User: The target is Parkin coregulated gene protein homolog: MQVEIEKLDYHHYLPLFFDGLCETGHPYEFFARQGVHDMLEHGGTKIQPAIPQLIIPIKNALNTRNRQVICTTLKVLQHLVMSGDLVGEALVPYYRQILPILNIFKNMNINSGDGIDYSQQKRENIGDLIQETLEVFERYGGEDAFINIKYMVPTYESCMIC
The starting antibody Fv is: VH: QVQLVQSGAEVKKPGASVKVSCKASGYSLLAYLIHWVRQAPGQGLEWMGYINPLNGKTKYHQNFKDRVTMTRDTSISTAYMELSRLRSDDTAVYYCARDRHFGWGYHAMAYWGQGTTVTVSS VL: DIVMSQSPSSLSASVGDRVTITCKSSQSLLDSDDGINLLAWYQQKPGKSPKLLIYWASYRASGVPDRFSGSGSGTDFTLTISSLQPEDFATYYCQQGYLPITFGQGTKLEIK

In silico complex, binder last:
Amino acid sequence: MQVEIEKLDYHHYLPLFFDGLCETGHPYEFFARQGVHDMLEHGGTKIQPAIPQLIIPIKNALNTRNRQVICTTLKVLQHLVMSGDLVGEALVPYYRQILPILNIFKNMNINSGDGIDYSQQKRENIGDLIQETLEVFERYGGEDAFINIKYMVPTYESCMIC
Amino acid sequence: QVQLVQSGAEVKKPGASVKVSCKASGYSLLAYLIHWVRQAPGQGLEWMGYINPLNGKTKYHQNFKDRVTMTRDTSISTAYMELSRLRSDDTAVYYCARDRHFGWGYHAMAYWGQGTTVTVSS
Amino acid sequence: DIVMSQSPSSLSASVGDRVTITCKSSQSLLDSDDGINLLAWYQQKPGKSPKLLIYWASYRASGVPDRFSGSGSGTDFTLTISSLQPEDFATYYCQQGYLPITFGQGTKLEIK
Repeated sequence: MQVEIEKLDYHHYLPLFFDGLCETGHPYEFFARQGVHDMLEHGGTKIQPAIPQLIIPIKNALNTRNRQVICTTLKVLQHLVMSGDLVGEALVPYYRQILPILNIFKNMNINSGDGIDYSQQKRENIGDLIQETLEVFERYGGEDAFINIKYMVPTYESCMIC
Repeated sequence: QVQLVQSGAEVKKPGASVKVSCKASGYSLLAYLIHWVRQAPGQGLEWMGYINPLNGKTKYHQNFKDRVTMTRDTSISTAYMELSRLRSDDTAVYYCARDRHFGWGYHAMAYWGQGTTVTVSS
Repeated sequence: DIVMSQSPSSLSASVGDRVTITCKSSQSLLDSDDGINLLAWYQQKPGKSPKLLIYWASYRASGVPDRFSGSGSGTDFTLTISSLQPEDFATYYCQQGYLPITFGQGTKLEIK
């Protein structure tokens, strides 16, 4: 399997695997998630040219407003921008399509008042994950990243001075 | 490929501190959690905590919370674990390990450093 | 903390034998949201770092021979070596993946 991944047509298969991020049922959700990470790990220079085809799948996954799907997708986005040269910069023009929904969830860990947040046992606090993802976007998105993130997610505070 | 290379063996007296380094190569240090696990002679594995190298945030096991500090220097792809107020029962091999899973959740440690022997003797 | 109990503490077996090691957790390791069990198995040879064999109860790590398999769900888990080889003599640990992470006490496998 891993050897065959490097030979795949990323223009066809990477968007198909990203389409799977909306899946909420076992085992399809699990396989889609693992397949995406495997392709990003081994894709090298094939990833950046495929990015325009990933935007609709990413947008669809985030717009499900399902906490688990959003968390899965955010982890995938972090991997994506770290997966190759210029991938983070190539994503910047698409922030307006993918980031605004995150405003709904960004402060979730501060505002969860009525129940126990069991995601802490797995380190899956959605608000923290959103902040971490935006920090990755800023780090790998080049000189225009911060301004474009801030425009879409006004509550974002950069951790680059840390 | 992915490699975690740790600093060399240390001999310390009780009350001292030790700082073990773990240099990552073959991947971006920022992308995965670094766990610290120790093993006393003839004993099993004991998880001490992790650091998220992206932002420096840590989680420590309660047994070490007062004495352990985990840090990183992203410019040299290196994580650190410092254990203070050493006791003779801190004698162990200390390992750094990279989480198998990218990002959050589902912890399993796919890549391990070679280990650093720390001996604490009176 | 989730307590992980392994059995047996040690065992001896011959090359070619089928070996089974069990691990029991004090709480369920099944993540109902994703349908996976947060349980891993490691092999450790003397003087060496642990090596990941199995993650999520039943998934083999890259490069791990097919003779290693994991099974179980909830609180009861099993590592099986279907045909023991000389290089399999080692100590085996289970690990649960919730925080704080805990390991079983280990099972020492000696080859006759």
How does it sit?

Model: Every structure and binding effect here is computed, not measured. Numbering runs sequentially along each chain.

The antibody lies across a largely helical surface. In CDR-H3, heavy-chain Phe102 rests against target His37, Gln78, His79 and Met82, and heavy-chain Trp104 against target Lys75, Arg123, Leu129 and Glu132. Light-chain Ile36 and Trp56 meet target Phe30.

User: Does changing heavy-chain asparagine 55 to threonine, light-chain aspartate 31 to asparagine and light-chain tyrosine 59 to leucine improve recognition?

Model: No, predicted recognition worsens sharply, with no reliable placement. Light-chain Asp31 forms a salt bridge with target Lys122, which neutral asparagine cannot keep. That may contribute, though the other changes, at positions with little or no contact, could also matter.

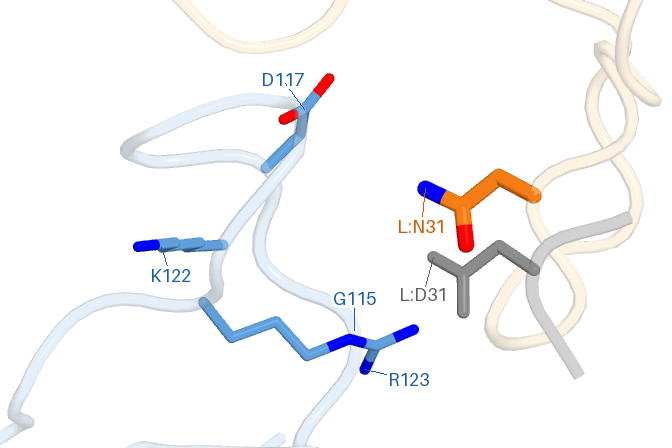
Light-chain aspartate 31 to asparagine, with the old side chain gray, the new orange, and target residues including Lys122 blue. Dashes in these pictures mark polar contacts in a single prediction; the description keeps to bonds found in a majority of the models.

User: With heavy-chain leucine 30 to phenylalanine, heavy-chain tyrosine 106 to histidine and light-chain leucine 38 to isoleucine, is the variant a weaker or stronger partner?

Model: Weaker, the prediction suggests, and its position is uncertain. Of these residues, only heavy-chain Leu30 has substantial contact, with target Arg139 and Tyr140. A rigid ring may fit there less well.

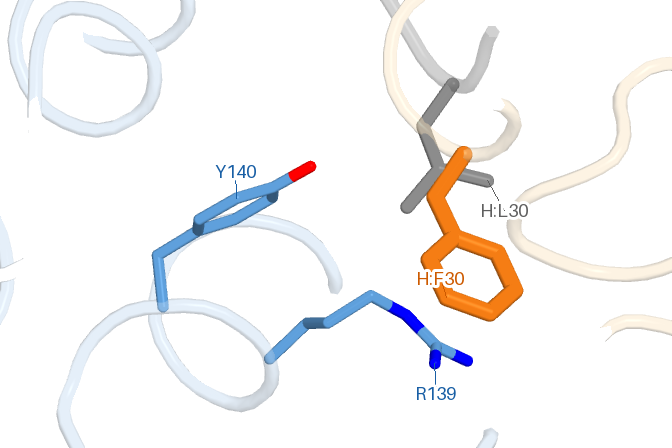
Heavy-chain leucine 30 to phenylalanine, beside target Arg139 and Tyr140.

User: Do heavy-chain leucine 54 to phenylalanine, phenylalanine 102 to tryptophan and tryptophan 104 to arginine make a stronger or weaker binder than the parent?

Model: Weaker, as modelled, with no dependable arrangement. All three original residues lie against the target. Two become larger, while arginine brings positive charge to a position beside target Lys75 and Arg123, so crowding and repulsion are both plausible.

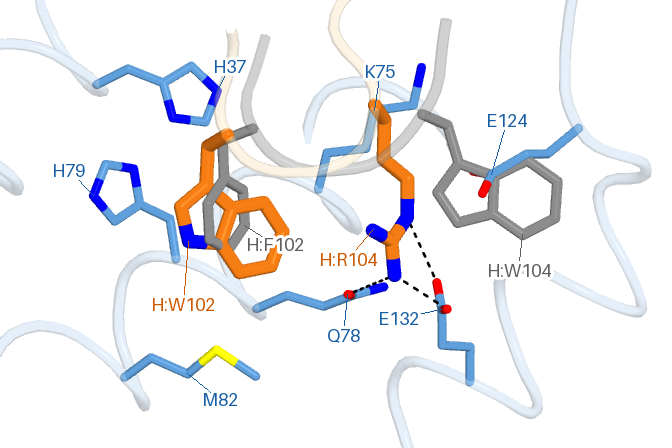
Heavy-chain tryptophan 104 to arginine and phenylalanine 102 to tryptophan, near target His37, Lys75 and Met82.

User: What does heavy-chain glycine 105 to tryptophan do to affinity?

Model: It reduces predicted affinity and leaves the placement unresolved. This glycine has no consistent target contact, so the likely problem is too little room, or a loop shape that needs glycine's flexibility.

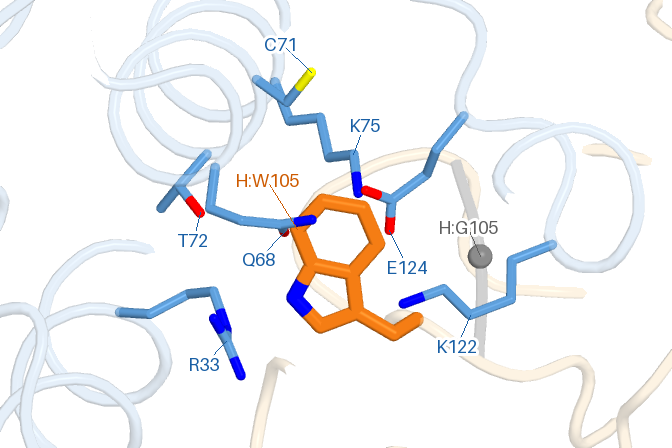
Heavy-chain glycine 105 to tryptophan, overlaid on the parent's pose near target Arg33, Thr72 and Lys75.

User: Is recognition improved by heavy-chain alanine 31 to phenylalanine, with light-chain tyrosine 98 to leucine and leucine 99 to serine?

Model: No, computed recognition is much worse, and no convincing complex emerges. Heavy-chain Ala31 only grazes target Met82 and may lack room for a ring. Light-chain Tyr98 also gives up the ring that meets target Gln121, so the causes are entangled.

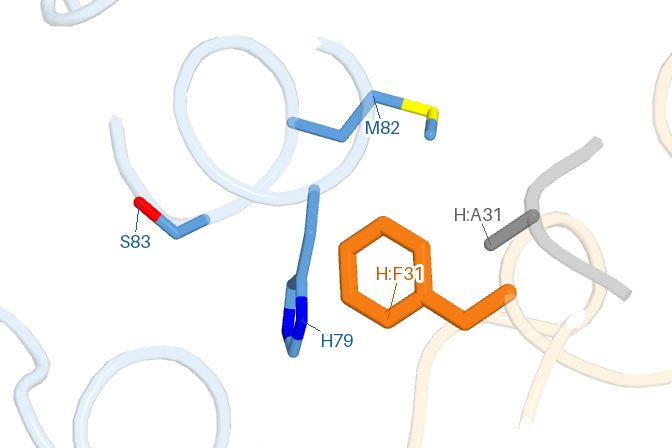
Heavy-chain alanine 31 to phenylalanine, near target His79, Met82 and Ser83.

User: Is the light-chain serine 32 to proline variant a weaker or stronger partner?

Model: Apparently neither; predicted binding is about level. Serine brushes target His26, whereas proline leans on target Tyr118. Meanwhile light-chain Gly35 loses its backbone hydrogen bond to target His26, perhaps cancelling the gain. The starting design remains the parent.

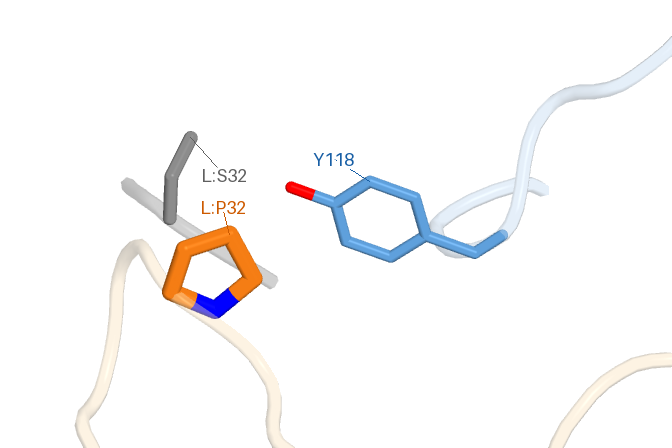
Light-chain serine 32 to proline, beside target Tyr118.

User: With heavy-chain histidine 101 to aspartate, heavy-chain tryptophan 104 to histidine and light-chain tyrosine 98 to phenylalanine, is binding stronger or weaker?

Model: Stronger, by prediction, and this becomes the parent. The antibody shifts. Heavy-chain His104 keeps tryptophan's contact with target Lys75 and trades the others for target Arg33 and a hydrogen bond to target His37. Heavy-chain Gly103 gains a backbone hydrogen bond to target Lys75, and heavy-chain Tyr106 meets target Lys122.

Heavy-chain Asp101 and light-chain Phe98 lose their predecessors' contacts with target Gln34 and Gln121. The smaller, polar ring at heavy-chain 104 may let the loop settle better, but no change is tested alone.

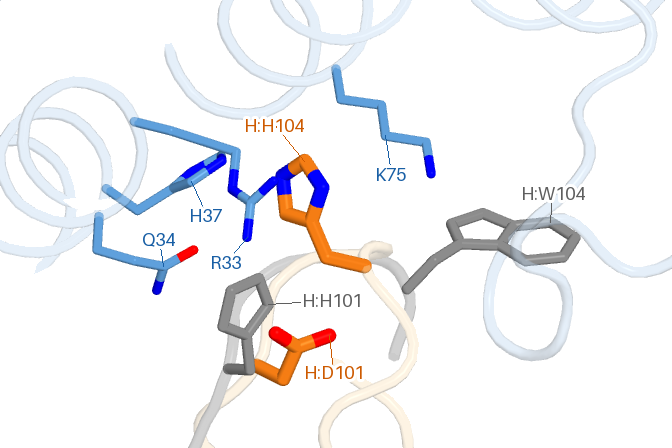
Heavy-chain tryptophan 104 to histidine and histidine 101 to aspartate, with the old binder overlaid on the new pose near target Arg33, Gln34, His37 and Lys75.

User: How do heavy-chain leucine 33 to isoleucine, glycine 103 to tyrosine and tyrosine 106 to tryptophan affect affinity?

Model: They greatly reduce expected affinity. Heavy-chain Tyr103 presses on target Lys75 in place of glycine's hydrogen bond, heavy-chain Trp106 lets go of target Lys122, and heavy-chain Ile33 makes no lasting contact. The antibody moves, breaking the bonds from heavy-chain His104 to target His37 and heavy-chain Arg98 to target Glu41. Added bulk may unseat the loop.

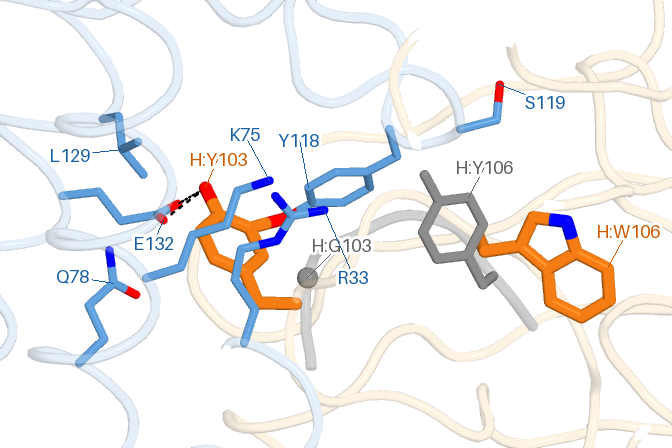
Heavy-chain glycine 103 to tyrosine and tyrosine 106 to tryptophan, near target Arg33, Lys75 and Tyr118.

User: Does light-chain leucine 99 to isoleucine confer improved recognition?

Model: Yes, modelled recognition improves, and the change is carried forward. Leucine only skims target Gln120, while isoleucine sits against target Ser119. The two are equal in size, so branching nearer the backbone probably suits this target loop.

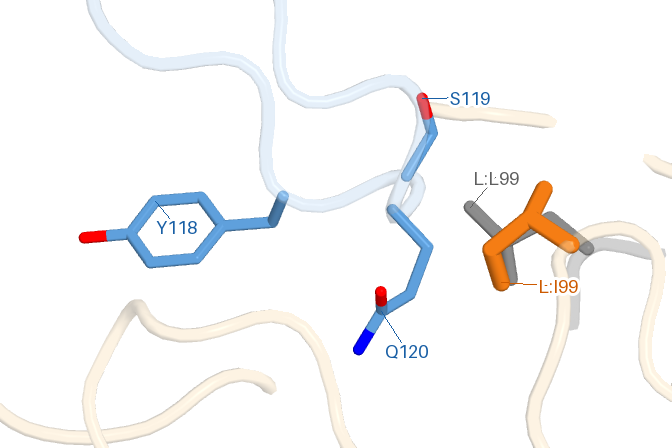
Light-chain leucine 99 to isoleucine, beside target Tyr118, Ser119 and Gln120.

User: Does heavy-chain alanine 31 to methionine give a weaker or stronger partner?

Model: Much weaker, it appears from the prediction. Methionine makes fuller contact with target Met82, but heavy-chain Tyr106 loses target Phe30 and light-chain Tyr59 loses target Phe31. The longer side chain seems to gain locally at the expense of packing elsewhere.

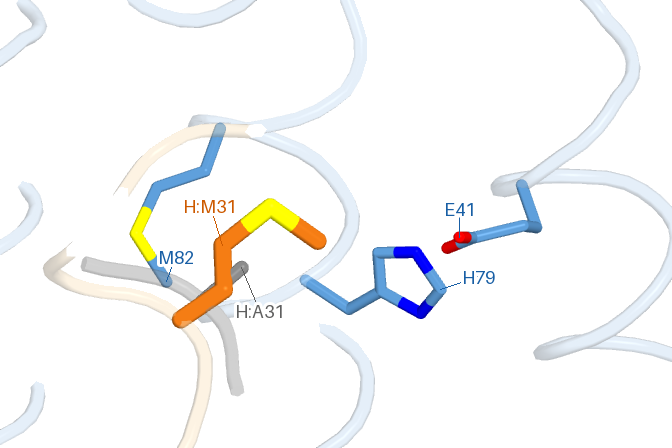
Heavy-chain alanine 31 to methionine, near target Glu41, His79 and Met82.

User: Is a variant with heavy-chain tyrosine 32 to aspartate, heavy-chain glycine 103 to isoleucine and light-chain isoleucine 99 to glutamine stronger or weaker than the parent?

Model: Far weaker in the prediction, with no trustworthy placement. Aspartate puts negative charge near target Glu41, branched isoleucine may disturb glycine's backbone bond to target Lys75, and glutamine replaces the side chain fitted against target Ser119. Any could contribute.

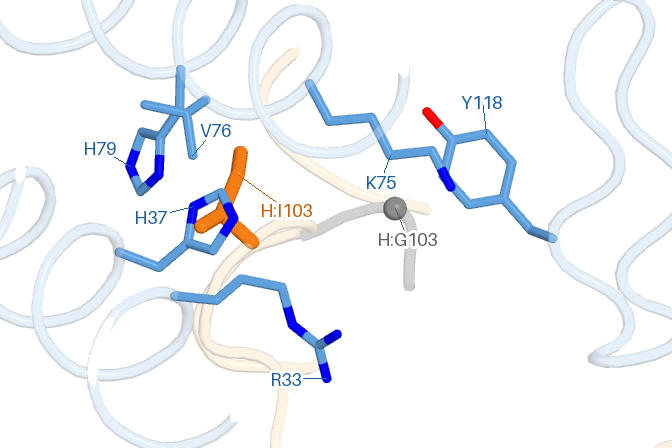
Heavy-chain glycine 103 to isoleucine, overlaid on the parent's pose near target His37, Lys75 and Tyr118.

User: What do heavy-chain alanine 31 to phenylalanine, leucine 33 to isoleucine and histidine 104 to tyrosine do to affinity?

Model: Predicted affinity falls steeply, and the binding geometry is uncertain. Tyrosine may be too long to reproduce histidine's hydrogen bond to target His37. Phenylalanine again adds bulk near target Met82, and isoleucine may disturb the contact leucine now makes with target Tyr118.

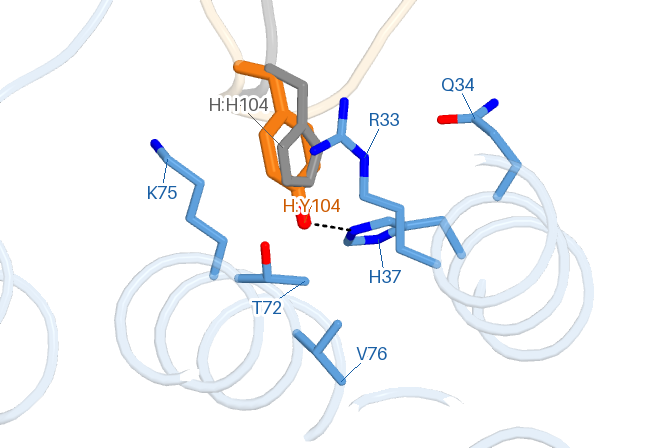
Heavy-chain histidine 104 to tyrosine, near target Arg33, His37 and Lys75.

User: Does recognition improve with heavy-chain leucine 54 to lysine, light-chain aspartate 31 to glutamine and light-chain isoleucine 36 to methionine?

Model: Yes, predicted recognition improves, making this the parent. Leucine simply rests on target Glu132 and Val136. Lysine keeps the valine contact, forms a salt bridge with the glutamate and hydrogen-bonds to target Gln78. Its hydrocarbon stem and charged tip plausibly suit that mixed surface, though its contribution is not isolated.

Light-chain Gln31 gives up the salt bridge to target Lys122, while light-chain Met36 maintains contact with target Phe30. Heavy-chain Tyr50 and light-chain Gly97 gain contacts along target Tyr118 to Gln120.

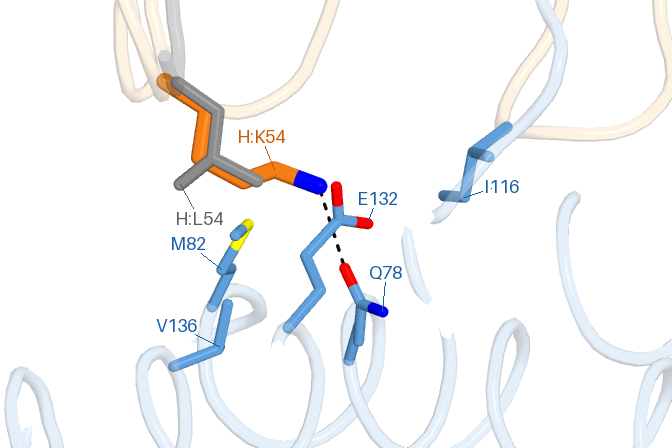
Heavy-chain leucine 54 to lysine, beside target Gln78, Glu132 and Val136.

User: Do heavy-chain lysine 54 to phenylalanine, heavy-chain glycine 103 to phenylalanine and light-chain serine 32 to leucine give a weaker or stronger partner?

Model: Much weaker, as computed. Both rings reach target Met82, but lysine's polar bonds and glycine's backbone bonds disappear. Light-chain Leu32 scarcely reaches target Gln120. The antibody shifts, and heavy-chain Leu30 and Leu33 lose their packing. The new contacts apparently cannot compensate.

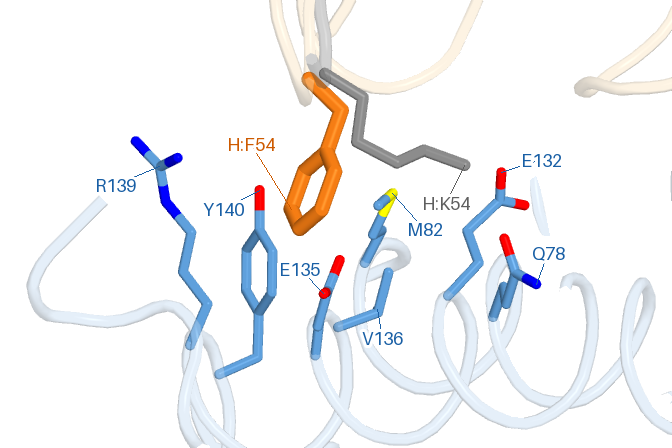
Heavy-chain lysine 54 to phenylalanine, near target Met82, Glu132 and Val136.

User: With heavy-chain leucine 33 to phenylalanine, heavy-chain tyrosine 106 to arginine and light-chain aspartate 34 to threonine, is binding stronger or weaker than the parent's?

Model: Far weaker, by prediction. Heavy-chain Phe33 meets target Ile116 instead of Tyr118, and heavy-chain Tyr50 loses its hold on that loop. Heavy-chain Arg106 hydrogen-bonds to target Gln34 but sits near positive target Arg33, whose salt bridge to light-chain Asp34 is gone. Uncompensated repulsion may be part of the cost.

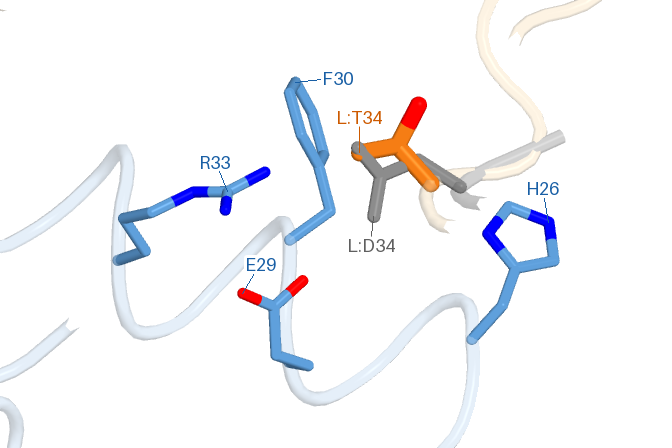
Light-chain aspartate 34 to threonine, near target His26, Glu29, Phe30 and Arg33.

User: Which design comes out best, and what does this target want?

Model: The best carries heavy-chain Lys54, Asp101 and His104 with light-chain Gln31, Met36, Phe98 and Ile99, and is predicted to bind far better than the start.

Its sequence is: VH: QVQLVQSGAEVKKPGASVKVSCKASGYSLLAYLIHWVRQAPGQGLEWMGYINPKNGKTKYHQNFKDRVTMTRDTSISTAYMELSRLRSDDTAVYYCARDRDFGHGYHAMAYWGQGTTVTVSS VL: DIVMSQSPSSLSASVGDRVTITCKSSQSLLQSDDGMNLLAWYQQKPGKSPKLLIYWASYRASGVPDRFSGSGSGTDFTLTISSLQPEDFATYYCQQGFIPITFGQGTKLEIK

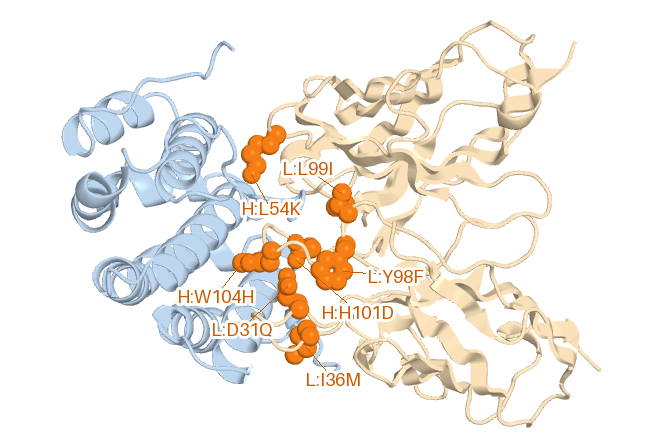
The whole final complex, with the target pale blue, the binder pale orange and side chains differing from the start as orange spheres.

The predictions favor a compact CDR-H3, with aromatic heavy-chain Phe102 against the helices, a small hydrogen-bonding ring at heavy-chain 104, and glycines on either side of that ring. They also favor complementary charges: heavy-chain Lys54, Arg98 and Arg100 pair with target Glu132, Glu41 and Asp38 respectively, and light-chain Asp34 with target Arg33.

Around these, the preferred packing is aliphatic or aromatic: heavy-chain Leu30 on target Tyr140, heavy-chain Leu33 and Tyr50 on target Tyr118, light-chain Met36 and Trp56 on target Phe30, and branched light-chain Ile99 on target Ser119.

Single changes argue for avoiding bulk at heavy-chain 31 and 105. Combined changes suggest, less firmly, avoiding bulk at heavy-chain 103 and positive charge beside target Arg33.